User: Here is a minibinder for a DUF3800 domain-containing protein from Micromonosporaceae.

Target: MSAHVFVDETKERGLLIAAAVVLTPNLSSARKVMRSLVLPSQRRIHFHKERDDRRRQIVGAINGLGVQAVILDASNHPNMKVARDACLVSLVAYAAKINAARLVIERDDSTLKADRRLLFDEVQRAGLSDTLRYDHLRAHEECLLAIPDALAWCWAKRGRWRAAVQRTVVESHQL

Starting binder: DKFSDEELDELLDDLQKFLDNGGPGGFFPFGEEDMTEEQAAEMMQELLMLLPQMNPKQAKRFNKLMDRLDALYEKKFGKQQ

Modelled complex:
Amino acid sequence: MSAHVFVDETKERGLLIAAAVVLTPNLSSARKVMRSLVLPSQRRIHFHKERDDRRRQIVGAINGLGVQAVILDASNHPNMKVARDACLVSLVAYAAKINAARLVIERDDSTLKADRRLLFDEVQRAGLSDTLRYDHLRAHEECLLAIPDALAWCWAKRGRWRAAVQRTVVESHQL
Amino acid sequence: DKFSDEELDELLDDLQKFLDNGGPGGFFPFGEEDMTEEQAAEMMQELLMLLPQMNPKQAKRFNKLMDRLDALYEKKFGKQQ
């Protein structure tokens, strides 16, 4: 059973990356749920801009999807570029470990060129060129990116918000 | 599991009673039978999963009760990070 991995980062309290794992049979139903949460006035969910009532609605829906997630916490790392590159290498290794077919990262034009070079090199080095795709997409192009967006925010916030997603986050690693 | 409107109102009544009685252990949030942080997180997650089934009146009530539950959580566990 294959999986797609959806990735987003937050920098509010240092670098933190969330990777949400969605099993291939669940992609269509997960997309239906996440698309239904997008308000008529918006093109995509921006979790950090939502009011708490909406955040509860979104997290409640995510908790019902059966998604698992990994957090890569580089919030104390002194060098953002080094930490972020290490996180991407770790994500490729993780995708290999779980036999994922696809790694989808929220697009950031300021890092896109460097990301794609690093991922090309790492995927080739790991022997995954024929088995693992990696894509950079905007959140309005792939609504499942709202999942790691919410999870990264909740985990970085700690307290009750971390508690709200605790069962979904099955691994956390400090870099 | 689908819940009727009546069942959801009963769950909200139970949550309100729980909060009015000070949370786990009957009288106080920090009674002799303290809820672990893991148990509290599990309860939080389960309650949030009910929200998609609620009508607008129930959701408004739920969010007010969750503000109280969030405050209780932070009081009990917020200094243990």

How does it sit?

Advisor: The binder's second and third helices lie against a largely helical, arginine-rich patch. From helix 2, E42 and E46 form salt bridges with the target's R167, while L48, M49 and L51 pack around the target's R56, Q57, N63 and A164. From helix 3, D67 pairs with the target's R56, and D70 with both R56 and R160. All structures and outcomes here are computed predictions, untested by experiment.

User: Is A41L with N63L and Y73F predicted to improve on this template?

Advisor: No, it is a large step backward, with no reliable pose. In the template, A41 and Y73 touch the target's A163, and the binder's N63 hydrogen-bonds to the target's R56. Crowding at 41 or lost polar groups at 63 and 73 could be responsible.

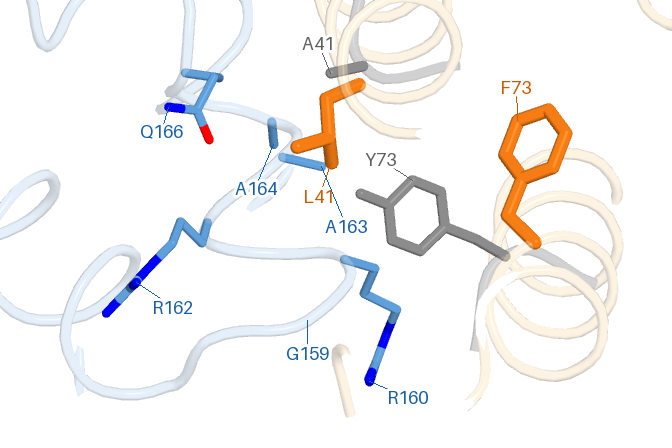
Y73F and A41L overlaid on the template's pose near target R160 and A163, with old side chains gray, new ones orange and target residues blue. Dashes in these pictures mark polar contacts in a single prediction; the text follows the consensus of the predictions, so the two can differ.

User: Does E42N with Q45H and Q81N weaken or strengthen the association?

Advisor: It is predicted to strengthen it, and this design becomes the template. N42 trades a salt bridge for packing against the target's R167. Q45 bonded to the target's backbone at Q166 and R167; H45 instead hydrogen-bonds to the target's N63 and packs against it and R167, as suits a polar ring. At the tail, N81's backbone gains a hydrogen bond to the target's R158. Any of these may contribute.

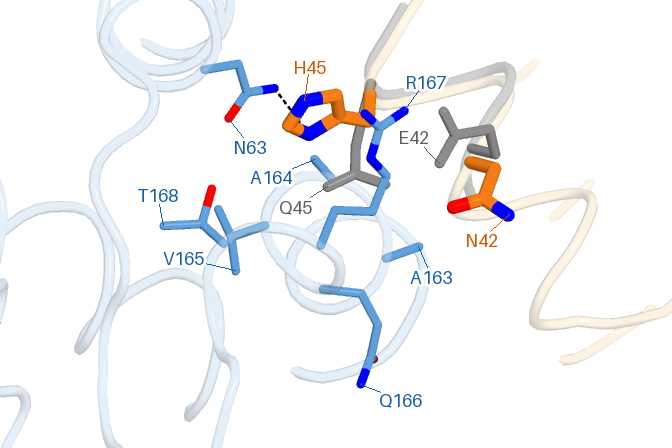
Q45H and E42N beside target N63, Q166 and R167.

User: Would H45Y with D67P compromise the binder's hold?

Advisor: Yes, severely, by prediction. Y45 still contacts the target's N63 and R167, but P67 loses the salt bridge to the target's R56. Proline also disrupts helical hydrogen bonding, making it the likelier culprit.

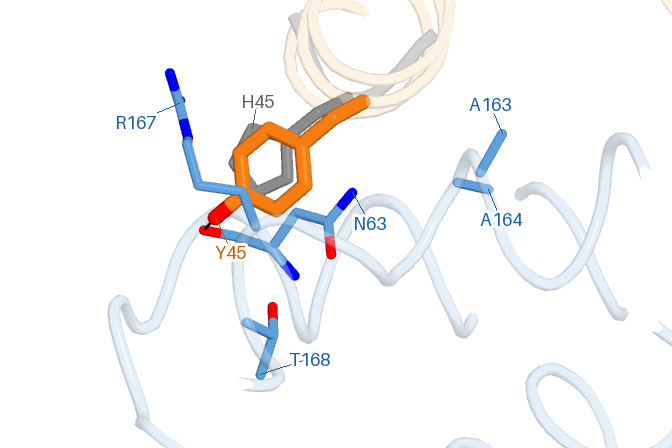
H45Y beside target N63 and R167.

User: Is N42R with L48V and M49V an upgrade for binding?

Advisor: No, it is a major predicted downgrade, without a dependable pose. L48 packs against the target's R56 and A164, and M49 against its N63 and G64. Valines may be too short to reach, while R42 brings positive charge near the target's R167.

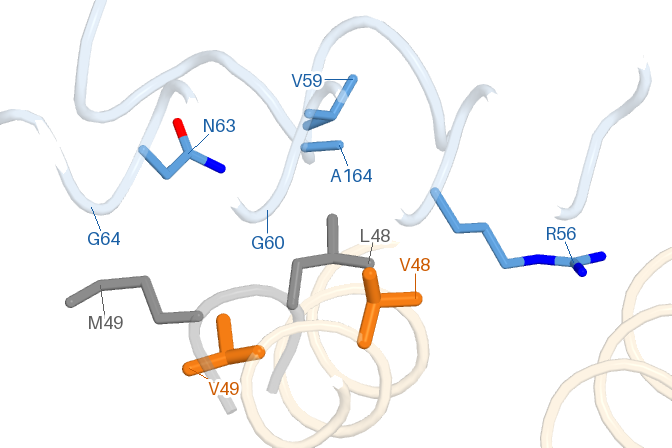
L48V and M49V near target R56, N63, G64 and A164.

User: How does N42D with E46Y change affinity?

Advisor: Predicted affinity is about unchanged, so the template stays. D42 gains a salt bridge to the target's R167, while Y46 exchanges its own for hydrogen bonding and packing there. Moving the charge along helix 2 may be an even trade.

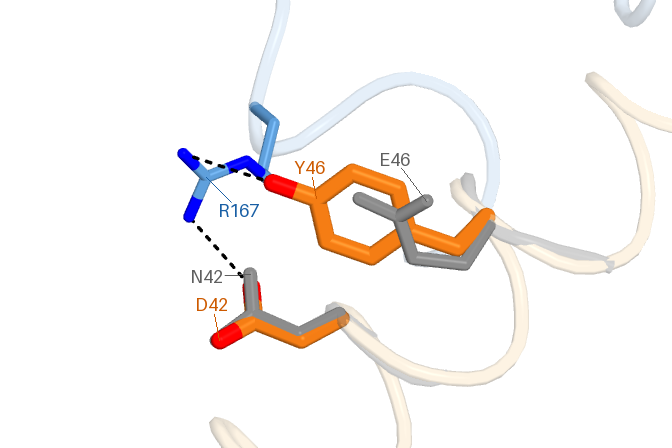
E46Y and N42D beside target R167.

User: Is N42L with E46H and D70Q predicted to be an improvement?

Advisor: No, it falls far behind, and its placement is uncertain. E46's salt bridge to the target's R167 goes with no acid at 42 to compensate, and D70's charge facing the target's R56 and R160 goes too. The combined loss may be too much.

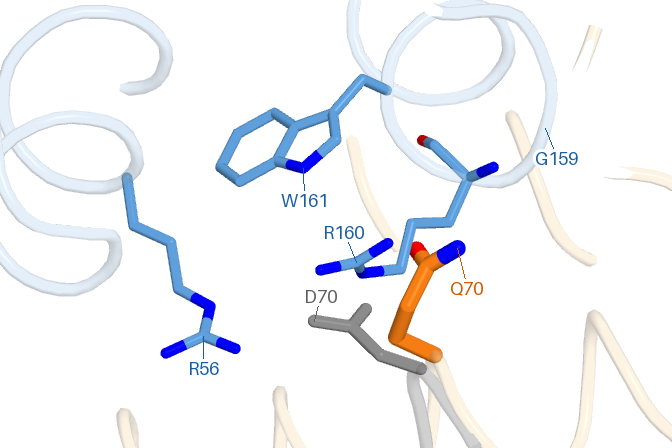
D70Q overlaid on the template's pose near target R56 and R160.

User: Does L48V with N63L and D70S weaken or strengthen the association?

Advisor: It weakens it greatly in the model, which finds no convincing pose. All three template residues touch the target's R56, through packing, a hydrogen bond and a salt bridge respectively. Disturbing them together plausibly undoes that anchor.

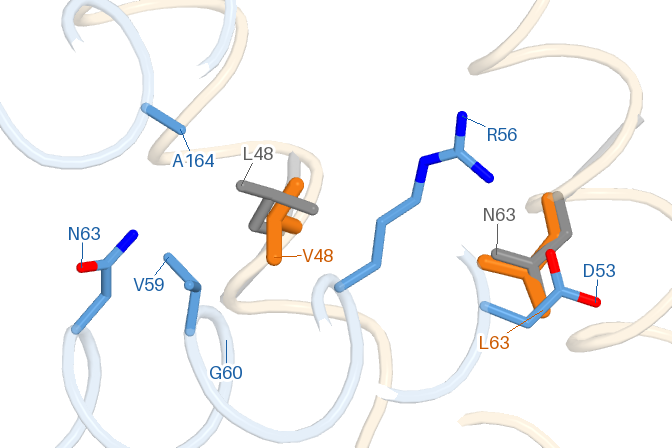
L48V and N63L overlaid on the template's pose near target D53, R56 and A164.

User: Would E46P with D70N compromise the hold?

Advisor: Yes, it is expected to suffer badly, and no clear pose emerges. Neither replacement can keep the salt bridges to the target's R167, R56 and R160, and proline may also distort helix 2.

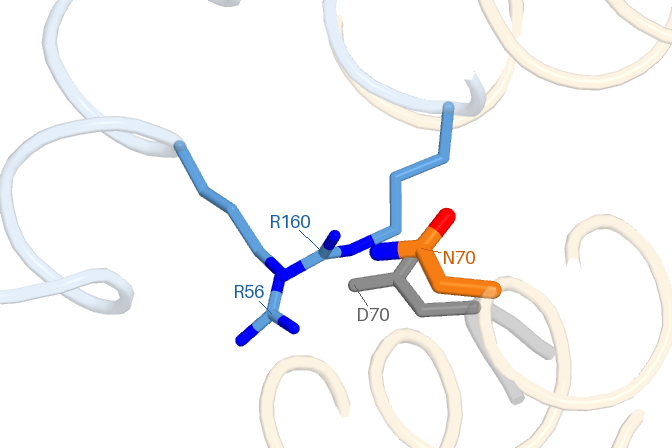
D70N overlaid on the template's pose near target R56 and R160.

User: Is L15F with E38K and H45Q an upgrade?

Advisor: No, it is a steep predicted downgrade, with no trustworthy pose. Only H45 has steady target contacts, at N63 and R167. Yet the starting design docks with Q45, so the contacts alone don't explain this; altered folding or added positive charge might.

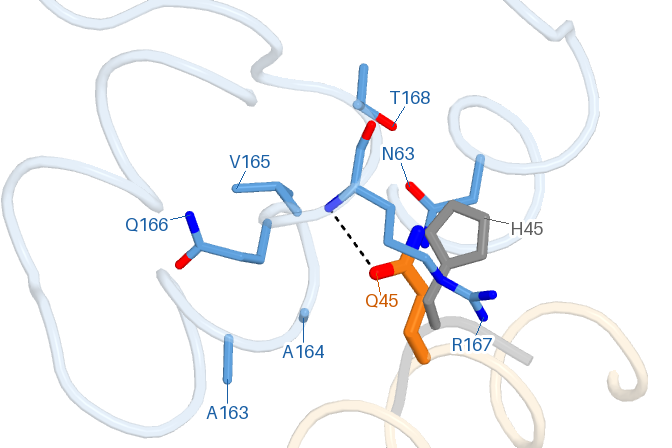
H45Q near target N63 and R167.

User: How does N42D with D70W change affinity?

Advisor: It lowers predicted affinity. W70 replaces salt bridges with packing against the target's R56, R160 and W161, while Y73 loses contact with the target's G159. D42 only grazes the target's R167. The bulky ring may displace helix 3.

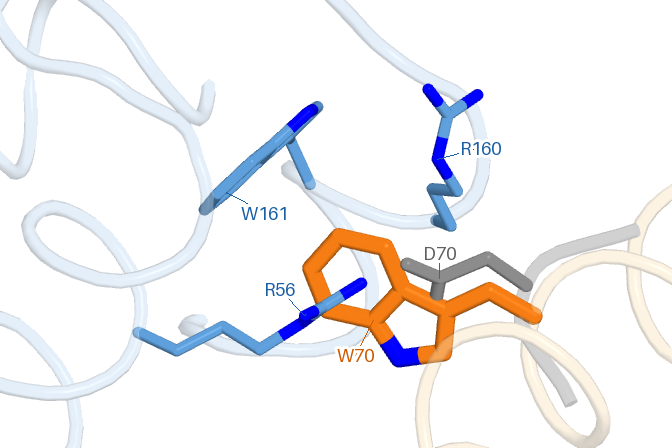
D70W beside target R56, R160 and W161.

User: Is D67E with Y73L and N81F predicted to be an improvement?

Advisor: No, it is much worse and has no settled pose. E67 keeps the charge facing the target's R56 but lengthens the side chain, L73 removes the ring lying on the target's G159, R160 and A163, and F81 alters the tail near its R158. Their effects cannot be separated.

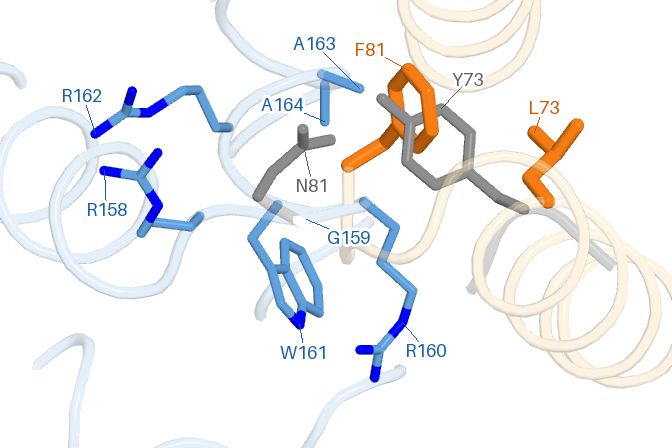
Y73L and N81F overlaid on the template's pose near target R158, R160 and A163.

User: Does N42R with L51F and Y73V weaken or strengthen the association?

Advisor: It is predicted to weaken it sharply, leaving the pose unresolved. R42 may repel the target's R167, F51 may crowd its R56 and Q57, and valine offers much less packing surface than Y73.

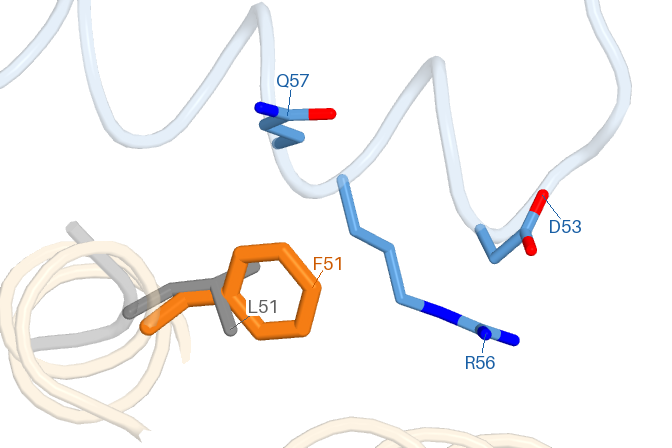
L51F near target D53, R56 and Q57.

User: Would N42H with P52Q compromise the hold?

Advisor: Yes, heavily, according to the model, which cannot place it reliably. N42 packs on the target's R167, and P52 just brushes its G60 and A61. Such modest contacts don't explain the drop, though replacing proline could change the helix's shape.

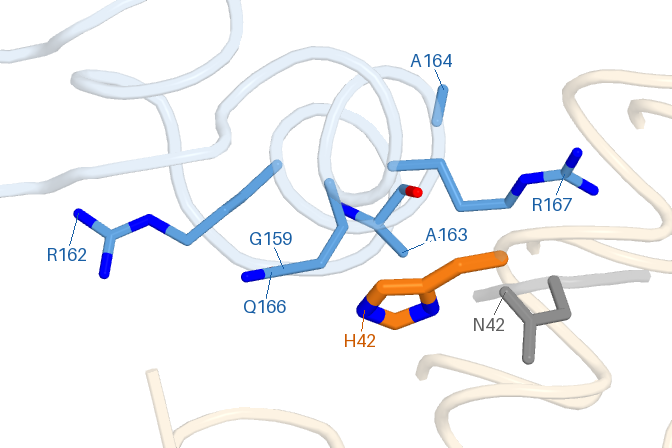
N42H overlaid on the template's pose near target Q166 and R167.

User: Is L51A with D70E an upgrade?

Advisor: No, it is predicted to be a sideways move, and the template stays. E70 preserves the salt bridges to the target's R56 and R160. A51 loses most packing against the target's R56 and Q57, perhaps offset by P52 settling onto its G60 and A61.

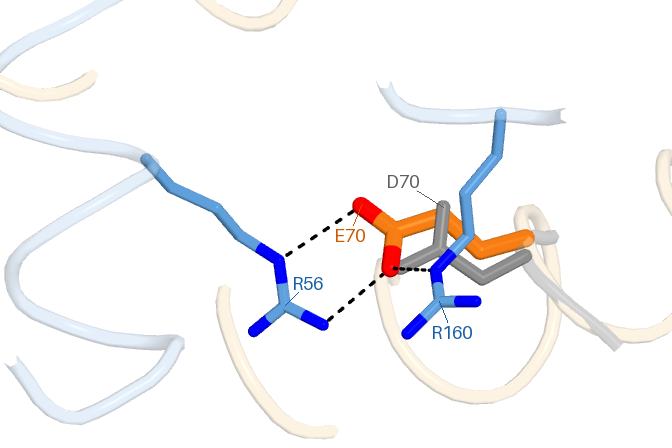
D70E beside target R56 and R160.

User: How does D70G with Q80N change affinity?

Advisor: It raises predicted affinity, and this becomes the template. G70 gives up its salt bridges and scarcely reaches the target's R160, while position 80 has no steady contact before or after. However, E74 now packs on the target's G159, and H45's backbone bonds to the target's N63. Removing a side chain may let the helices seat better, though Q80N could contribute.

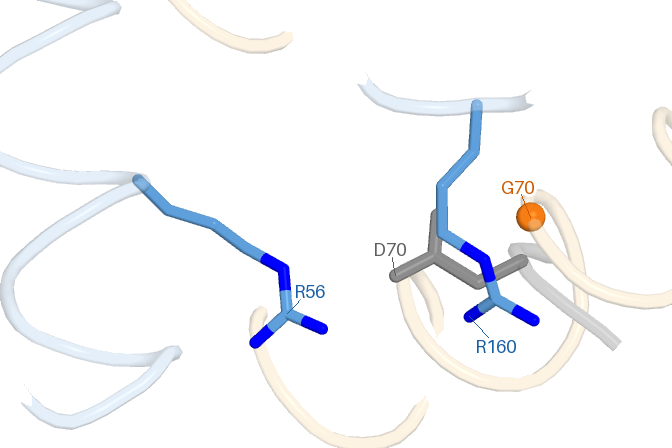
D70G beside target R56 and R160.

User: Is A41R with Y73Q predicted to improve on that template?

Advisor: No, it is a large setback, with no credible pose. A41 and Y73 both rest on the target's A163. Arginine adds bulk and positive charge there, and glutamine removes the aromatic face; either could unseat the binder.

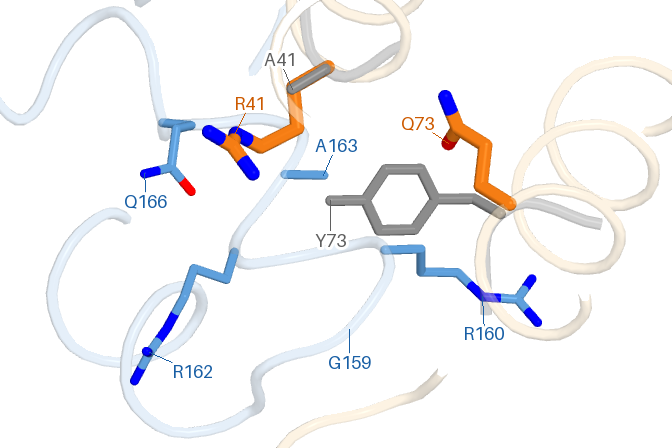
Y73Q and A41R overlaid on the template's pose near target R160 and A163.

User: Which design is best overall, and what does this target want?

Advisor: The best carries E42N, Q45H, D70G, Q80N and Q81N. It ranks above the start and has a confidently predicted interface.

Final binder: DKFSDEELDELLDDLQKFLDNGGPGGFFPFGEEDMTEEQAANMMHELLMLLPQMNPKQAKRFNKLMDRLGALYEKKFGKNN

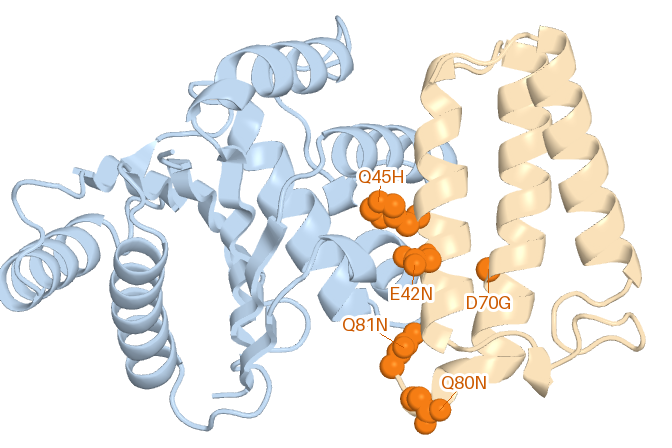
The final complex, with the target pale blue, the binder pale orange and side chains changed from the start as orange spheres.

The predictions favor acids facing the target's arginines: E46 at R167, D67 at R56 and E74 at R160. They also favor a polar H45 between the target's N63 and R167, and the binder's N63 bonding to the target's R56. Packing comes from hydrophobic L48, M49 and M66, with small A41 and aromatic Y73 against the target's A163.

Not every salt bridge is needed: the best design has asparagine at 42 and glycine at 70. Position 51 also tolerates alanine alongside D70E.

Designs fare poorly with new helical prolines, arginine at 41 or 42, valine at 48, leucine at 63, tryptophan at 70 or any tested replacement of Y73. These mutations always come with others, so each is a caution rather than an isolated cause.